Nanobody mutations against a putative pre-16S rRNA nuclease

The target is a putative pre-16S rRNA nuclease from Bacteriovoracales, possibly a single domain of it.

Target sequence: MNSPLPFHLETILAIDFGTKVTGIATYTPGSDPFPLLADRIINKGREQLIQAILERCEAEGVVHVVLGVPYLLDGKSSSMTEKVLKFGEQLKQAGVESLFFQDETLTTKEAEDRMLSSPRFNFKIDLKLIDSLSASIILEDFLSEKGHSF

Starting nanobody, numbered sequentially along the chain: QVQLVESGGGLVQAGGSLRLSCAASESTVSTYNMGWFRQAPGPEREFVATINSKRGRTYYRNSVKGRFTISRDNAKNTVYLQMNNMKPEDTAVYYCAASGLGWSISTKNYDYWGQGTQVTVSS

Predicted structure:
Amino acid sequence: MNSPLPFHLETILAIDFGTKVTGIATYTPGSDPFPLLADRIINKGREQLIQAILERCEAEGVVHVVLGVPYLLDGKSSSMTEKVLKFGEQLKQAGVESLFFQDETLTTKEAEDRMLSSPRFNFKIDLKLIDSLSASIILEDFLSEKGHSF
Amino acid sequence: QVQLVESGGGLVQAGGSLRLSCAASESTVSTYNMGWFRQAPGPEREFVATINSKRGRTYYRNSVKGRFTISRDNAKNTVYLQMNNMKPEDTAVYYCAASGLGWSISTKNYDYWGQGTQVTVSS
Repeated sequence: MNSPLPFHLETILAIDFGTKVTGIATYTPGSDPFPLLADRIINKGREQLIQAILERCEAEGVVHVVLGVPYLLDGKSSSMTEKVLKFGEQLKQAGVESLFFQDETLTTKEAEDRMLSSPRFNFKIDLKLIDSLSASIILEDFLSEKGHSF
Repeated sequence: QVQLVESGGGLVQAGGSLRLSCAASESTVSTYNMGWFRQAPGPEREFVATINSKRGRTYYRNSVKGRFTISRDNAKNTVYLQMNNMKPEDTAVYYCAASGLGWSISTKNYDYWGQGTQVTVSS
């Protein structure tokens, strides 16, 4: 008998934090076949962004939040790294009970590469979808580290 | 089966230093995300520090940042917490914890816990 899928039937929301635009993707292992490119949130202030995420978590029945954390290519922290880690703490203080950090150092490049190699995106970067696709890659990487295959 | 045993607790004067160790069952430290939590008198354990398994990324509670350092020795299967410039508010039972779920600051995401070691900081 195989072990159950990690987080089986527990909805996960992944966040690609941006100072201007934040990308969101969701996935429910055992229910969804692939991560859903949920939306992008225009950042109009930290309190507004946090409330938008909390409302989305409530609307989707989100159990776990995964926050992508970008590092420099040499593995060192940057000012953006620290800003994102602080944002994660603010999410937890605002009521997110299950918060994971996920290293996303190469996630934006991977999202671009997928678009440039895909006929679905006409081999071009789609600026309207790049943030949500980046969030979905964060979510894929998080689950792949736990043995999940899409 | 993951087993975690803390040691190194004790009494220390304010401004002093103490080093906690967490001995783990074989391969735990290289496989699991590790964390230190603490519980003062009161209902909740609070996050102190974490180190993830994959790249050794660390994160600290703001009140201990710059004073405490989490580290690991994969060959000895041991996690450490170096606590410098200690303050009376650091007085607590300190717990080592391991997560197979992911790198997290949320208590609920840690599956395995040690029995705890008492740290007391006198003024």

All structures and binding effects described here are computer predictions, not measurements.

R57I + Y59R + G102I + K108Y ranks far worse than the starting design, which remains the running best. In the binder's CDR2, R57 forms a salt bridge with target D103, while Y59 lies against target L85 and F101 and hydrogen-bonds to E89. In CDR3, G102 only grazes the target and K108 pairs with target E97. Isoleucine and tyrosine cannot replace those positive charges, but the mutant has no reliable docked position, and no single mutation can be blamed.

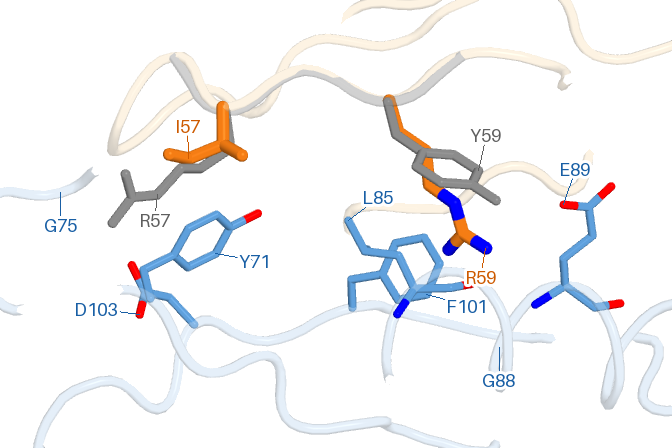
Y59R and R57I overlaid on the earlier pose near target Y71, L85, E89 and D103, with old side chains gray, new ones orange and target residues blue. Dashes in these pictures mark polar contacts in a single prediction; only those that persist from model to model count as bonds in the text.

R57S + L101Y + W103I + K108H is predicted to diminish binding sharply. The binder's CDR3 residue L101 normally rests on target F7 and F100. Its neighbor W103 leans on target F101 and hydrogen-bonds to it, backbone to backbone. Both hydrophobic contacts are altered while the charged side chains at 57 and 108 are replaced, and the complex becomes too uncertain to show which matters most.

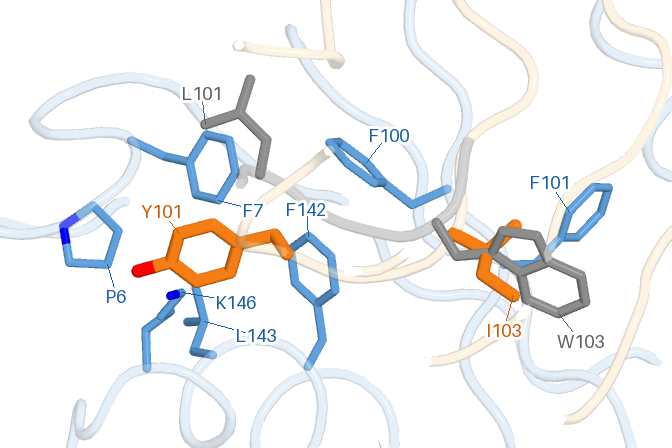
L101Y and W103I beside target F7, F100 and F101.

K54R + L101F + W103M + K108N also ranks far worse, with no dependable placement. Arginine could preserve the salt bridge from binder K54, in CDR2, to target E145, and phenylalanine and methionine are still hydrophobic. Keeping the chemical class is not enough here, perhaps because the shapes differ or because asparagine gives up the pairing with target E97.

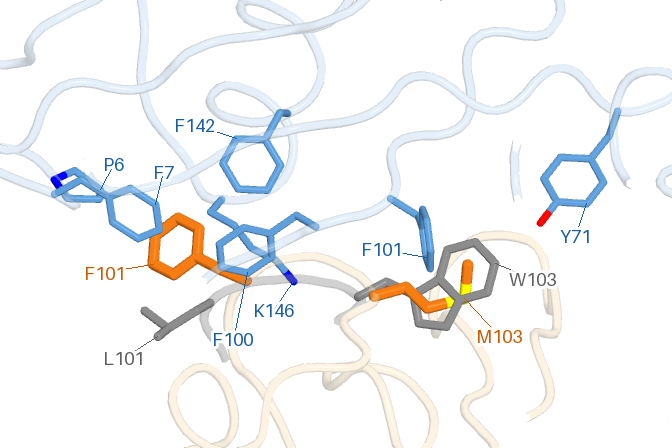
L101F and W103M near target F7, Y71, F100 and F101.

With R55N + R57Y + W103L + S104A, predicted binding is greatly diminished. Binder R55 and R57 both reach from CDR2 to target D103, so that aspartate loses its positive partners. In CDR3, alanine lacks the hydroxyl with which S104 bonds to the backbone of target L99, and leucine offers less surface than tryptophan. Any of these could explain why the binder no longer docks convincingly.

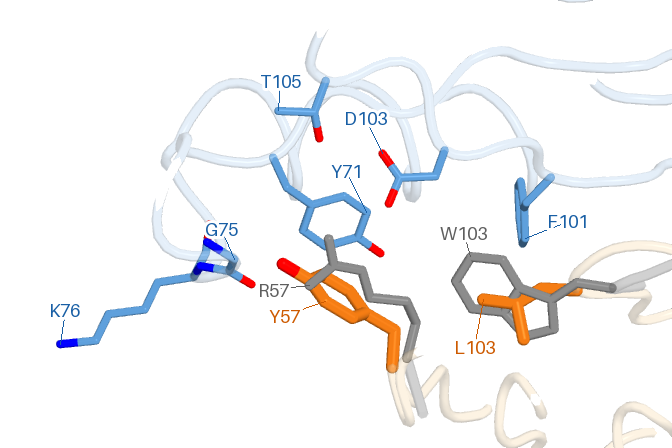
W103L and R57Y set on the earlier pose, near target Y71, F101 and D103.

R57G alone ranks far worse. Besides pairing with target D103, the binder's arginine lies along Y71 and G75 and hydrogen-bonds to the G75 backbone. Glycine removes the whole side chain and makes the loop more flexible. Since this one change leaves the docking unsettled, R57 appears to be an anchor, and its loss may have been enough to sink the earlier mutants that replaced it.

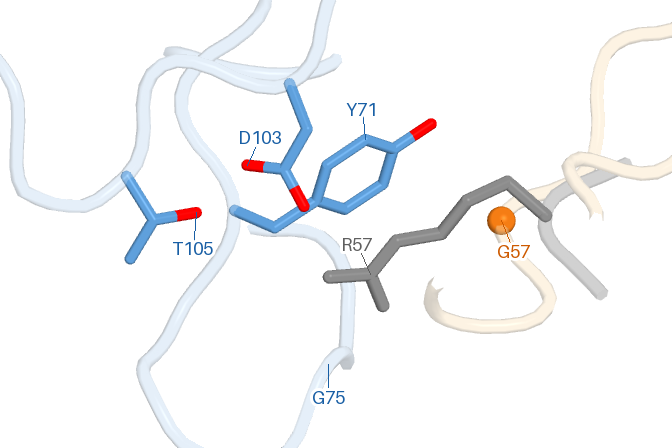
R57G next to target Y71, G75 and D103.

S104Y is predicted to diminish binding strongly. The binder's small serine sits against target F100 and bonds to the backbone of L99, at the edge of a strand. A tyrosine ring probably has no room so close to the target's main chain, and its hydroxyl lies much farther out. No trustworthy complex emerges to confirm a clash.

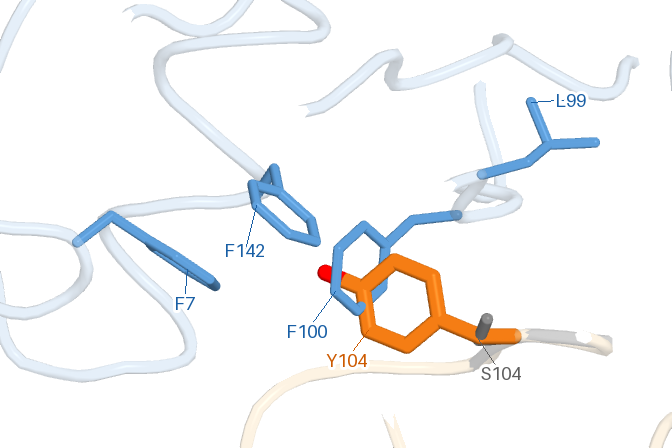
S104Y superimposed on the earlier pose beside target L99 and F100.

R57W + W103F ranks far worse and cannot be placed with confidence. Tryptophan at binder position 57 could in principle stack on target Y71, but it has no charge to offer D103. Because losing R57 is already costly alone, this mutant says little about whether a smaller ring at 103 can serve against target F101.

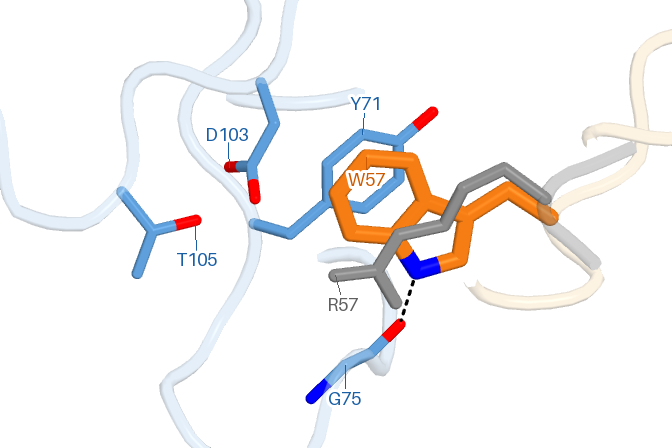
R57W near target Y71, G75 and D103.

S53G + K54R + S106V + Y110F leaves predicted binding about the same, so it is not carried forward. Binder positions 53 in CDR2 and 110 in CDR3 make no lasting target contact before or after, and R54 keeps the salt bridge to target E145. In CDR3, S106 had hydrogen-bonded to the backbone of target E97 and L99; valine instead rests against K92, while binder N109 picks up a bond to the L99 backbone. These exchanges may roughly cancel.

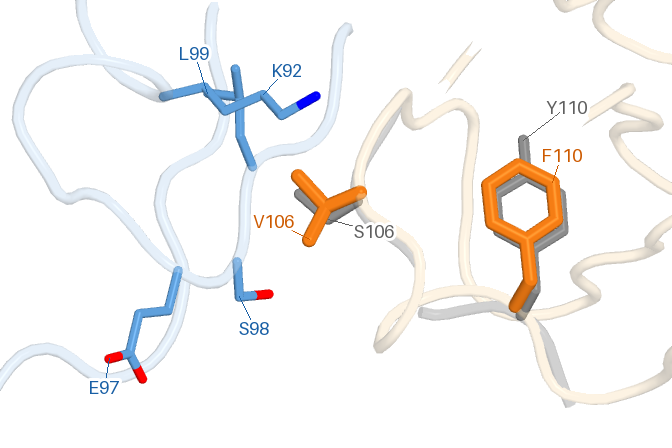
S106V and Y110F, shown with target K92, E97, S98 and L99.

L101Y + S104F + I105K + K108G ranks far worse, without a credible binding position. It puts another ring at binder position 104, where tyrosine alone was costly. It also replaces I105, which nestles among target K92, L99 and F101, with a positive charge that may be both poorly solvated and repelled by K92. The changes at 101 and 108 cannot be judged separately.

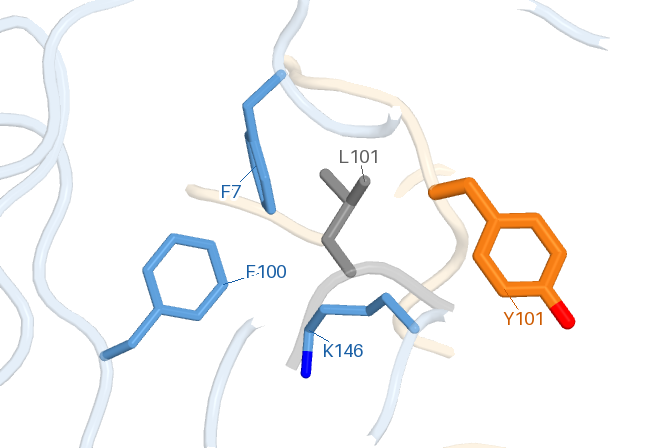
L101Y laid over the earlier pose near target F7, F100 and K146.

L101P is predicted to diminish binding, though less drastically. Binder L101 touches target F7 and F100 with its side chain and hydrogen-bonds to K146 through its backbone. Proline has a shorter reach and restricts the backbone, so it may disturb both interactions, although the resulting complex is too uncertain to tell.

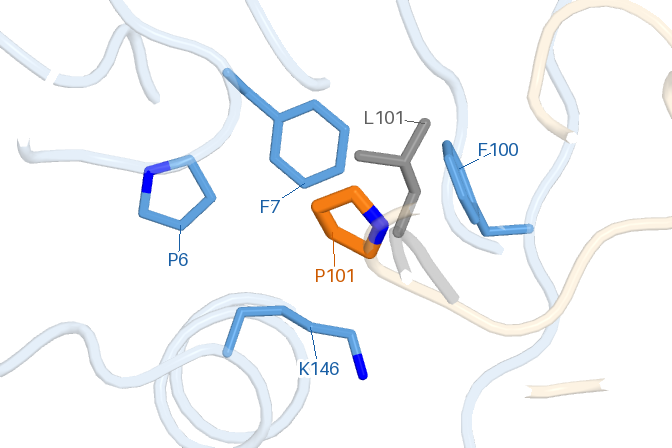
L101P beside target F7, F100 and K146.

L101E + W103R ranks far worse, and its docking is unresolved. Both binder positions trade hydrophobic side chains for charged ones beside the target's phenylalanines. Glutamate is short and carries its charge close to F7 and F100, while arginine gives up the broad ring that met F101. Either change could be responsible.

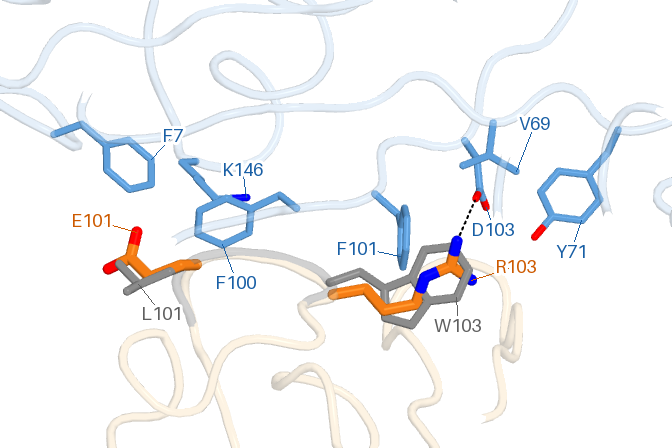
W103R and L101E near target F7, Y71, F100 and F101.

For L101P + S106V, the prediction is greatly diminished binding, a larger drop than with the proline alone. Valine at 106 was tolerated in other company, but it cannot make serine's hydrogen bonds to the target's E97 and L99 backbone. Those may matter more once CDR3 is disturbed at 101, though no firm structure supports the idea.

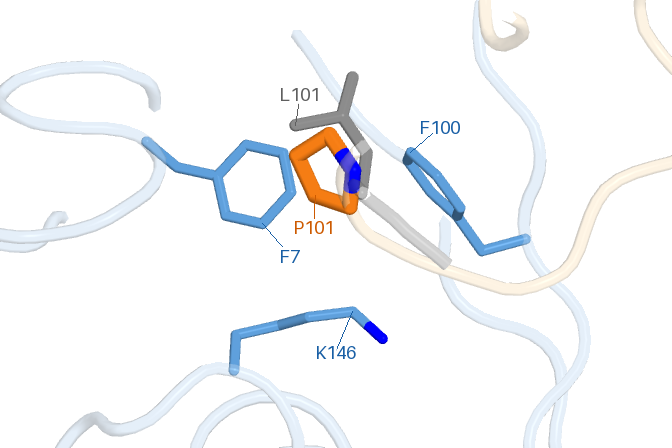
L101P with target F7, F100 and K146.

S106R ranks far worse. It replaces the binder's short hydrogen-bonding serine with a long, positive side chain. Target E97 is nearby, but so is K92, which valine touched from this position. Repulsion from that lysine is a plausible cause, but remains an inference because the binder finds no convincing position.

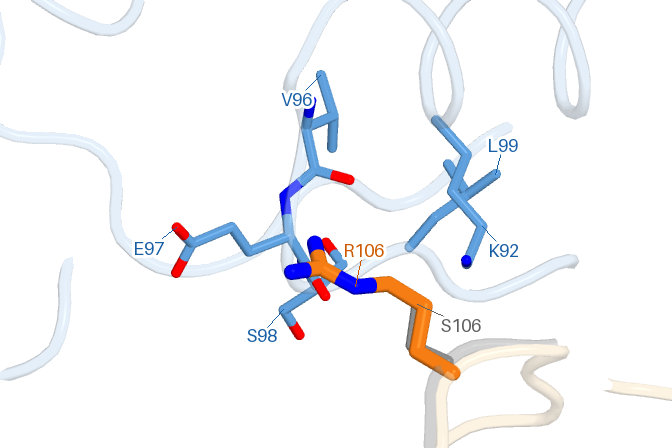
S106R modelled on the earlier pose among target K92, E97 and L99.

K54H + R57E + I105L + N109Y is predicted to diminish binding severely, again with uncertain docking. Glutamate at binder position 57 would face the like charge of target D103, and histidine is a less dependable partner for E145 than lysine. In CDR3, leucine reshapes the hydrophobic contact at 105, and tyrosine replaces N109, which bonds to target S98 and touches F100. The charge reversal is the obvious suspect, but it is not isolated.

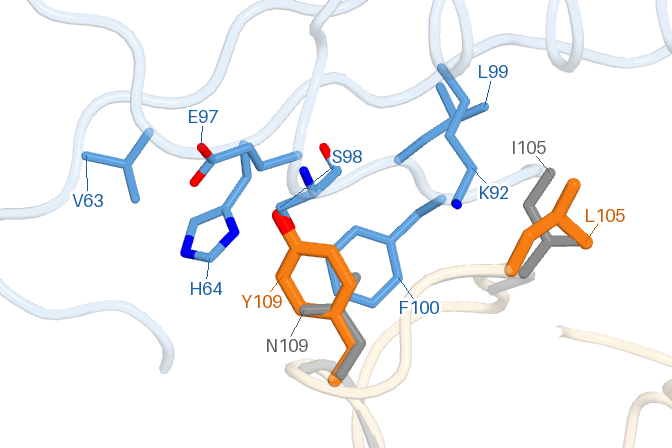
N109Y and I105L placed on the earlier pose near target K92, S98, L99 and F100.

L101R ranks far better and becomes the running best. The binder's arginine keeps leucine's contact with target F7 and F100 and adds a salt bridge to E10, while the backbone bond to K146 is no longer seen. Its long stem can lie against aromatic rings and still deliver a charge beyond them. This probably explains the gain, and it offers a reading of the other mutations here: proline, phenylalanine and tyrosine have no charge for E10, and glutamate has the opposing one.

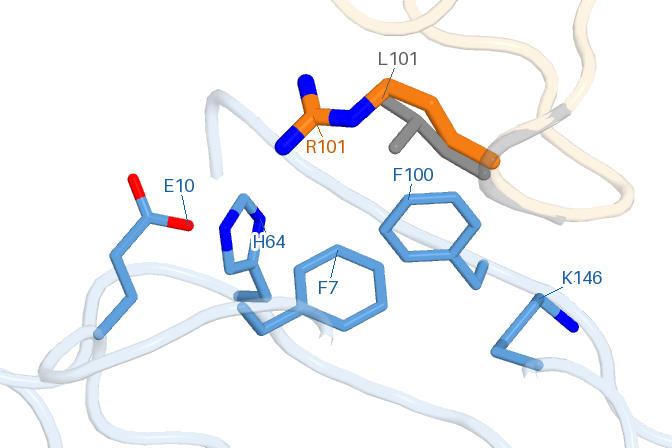
L101R near target F7, E10 and F100.

G100T + S106W, added to that design, is predicted to boost binding and becomes the running best. Binder position 100, in CDR3, only brushes target K146 as either residue. Tryptophan at 106 spreads across target K92 and the stretch from V96 to L99, hydrogen-bonding to the backbone of V96 and E97. Unlike arginine, it can cover the lysine's hydrocarbon stem without bringing a like charge. Meanwhile binder Y59, I105 and K108 lose close contact with target F101, L99 and E97, respectively. The contacts point toward W106, but the two mutations are not tested apart.

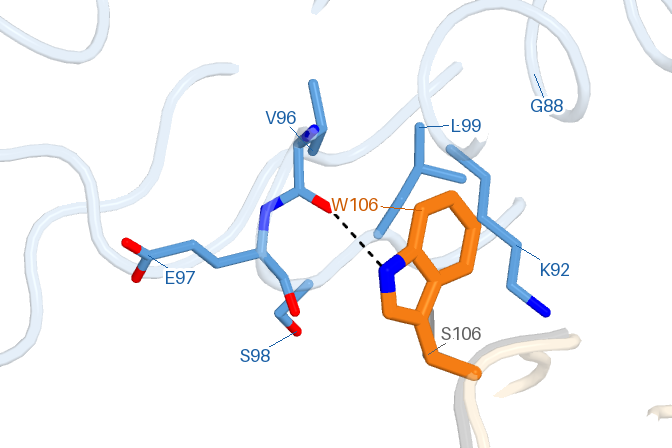
S106W among target K92, V96, E97, S98 and L99.

T31S + N33D + Y59L + T100G ranks better still, and the running best takes all four, returning position 100 to glycine. The binder's CDR1 positions 31 and 33 have no stable target contact, and 100 still only skims K146. Where Y59 had been left touching target L85, leucine meets both L85 and F101, a hydrophobic patch that suits it. Elsewhere, binder T58 gains a backbone hydrogen bond to target Y71, framework K65 reaches E82, and K54 settles against E145. Binder R57 lets go of target G75, and S104 loses its bond to L99. The gain belongs to the set as a whole.

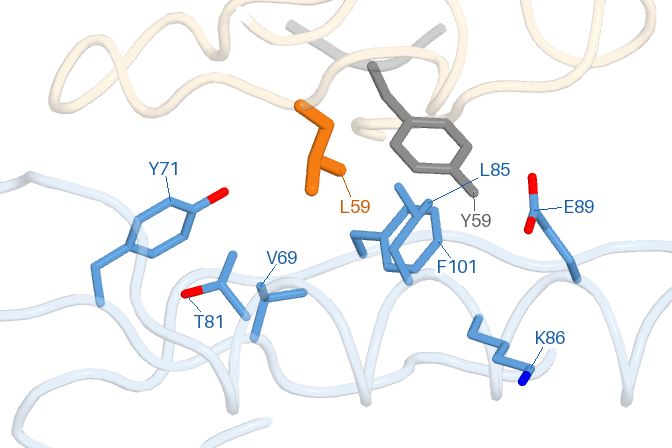
Y59L near target L85, E89 and F101.

K54R + R55N + R57T + T58A ranks far worse than the running best and is dropped. This mutant still has a readable interface. Binder T57 stays against target Y71 but loses the salt bridge to D103, which position 55 only grazes before and after. A58 no longer makes the backbone bond to Y71, and binder K65 parts from target E82. A salt bridge from R54 to target E145 and restored contacts at S104 do not compensate. Losing R57 is the likeliest cause, given the result for R57G.

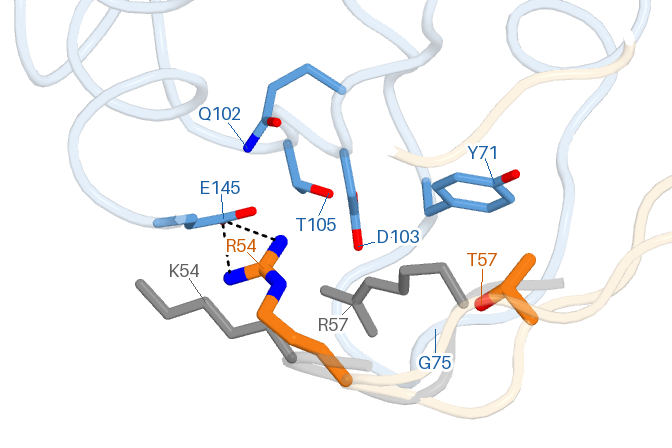
R57T and K54R near target Y71, D103 and E145.

The best design overall therefore carries T31S + N33D + Y59L + L101R + S106W. It ranks far better than the start, and its interface is predicted with confidence.

Final sequence: QVQLVESGGGLVQAGGSLRLSCAASESTVSSYDMGWFRQAPGPEREFVATINSKRGRTLYRNSVKGRFTISRDNAKNTVYLQMNNMKPEDTAVYYCAASGRGWSIWTKNYDYWGQGTQVTVSS

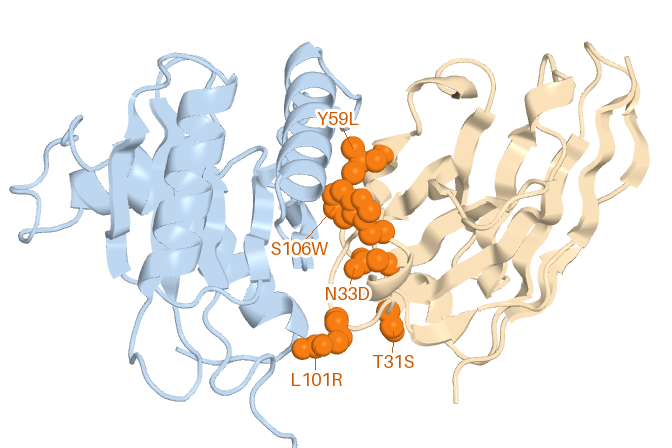
The whole final complex, with the target pale blue, the binder pale orange and side chains that differ from the start as orange spheres.

The predictions favor a binder that covers the target's hydrophobic surface around F100 and F101 and pairs positive charges with the acidic residues bordering it. The clearest evidence is for arginine at binder position 101, spanning target F7 and F100 to reach E10, and arginine at 57, lying on target Y71 and pairing with D103. Binder K65 adds a salt bridge to target E82, and position 54 appears to accept lysine or arginine beside E145.

Between these charges, the favored design uses hydrophobic side chains. Binder W103 meets target Y71 and F101 and bonds to the F101 backbone, L59 and I105 share target L85 and F101, and W106 ends up across target G88, E89, K92, L99 and F101. Support for these is less direct, since each was introduced or replaced only alongside other mutations, though every mutant lacking W103 or I105 ranks far worse.

The predictions argue against replacing R57, putting a bulky ring at 104, or placing proline at 101 or arginine at 106. They also suggest avoiding like charges opposite target E10, K92 and D103.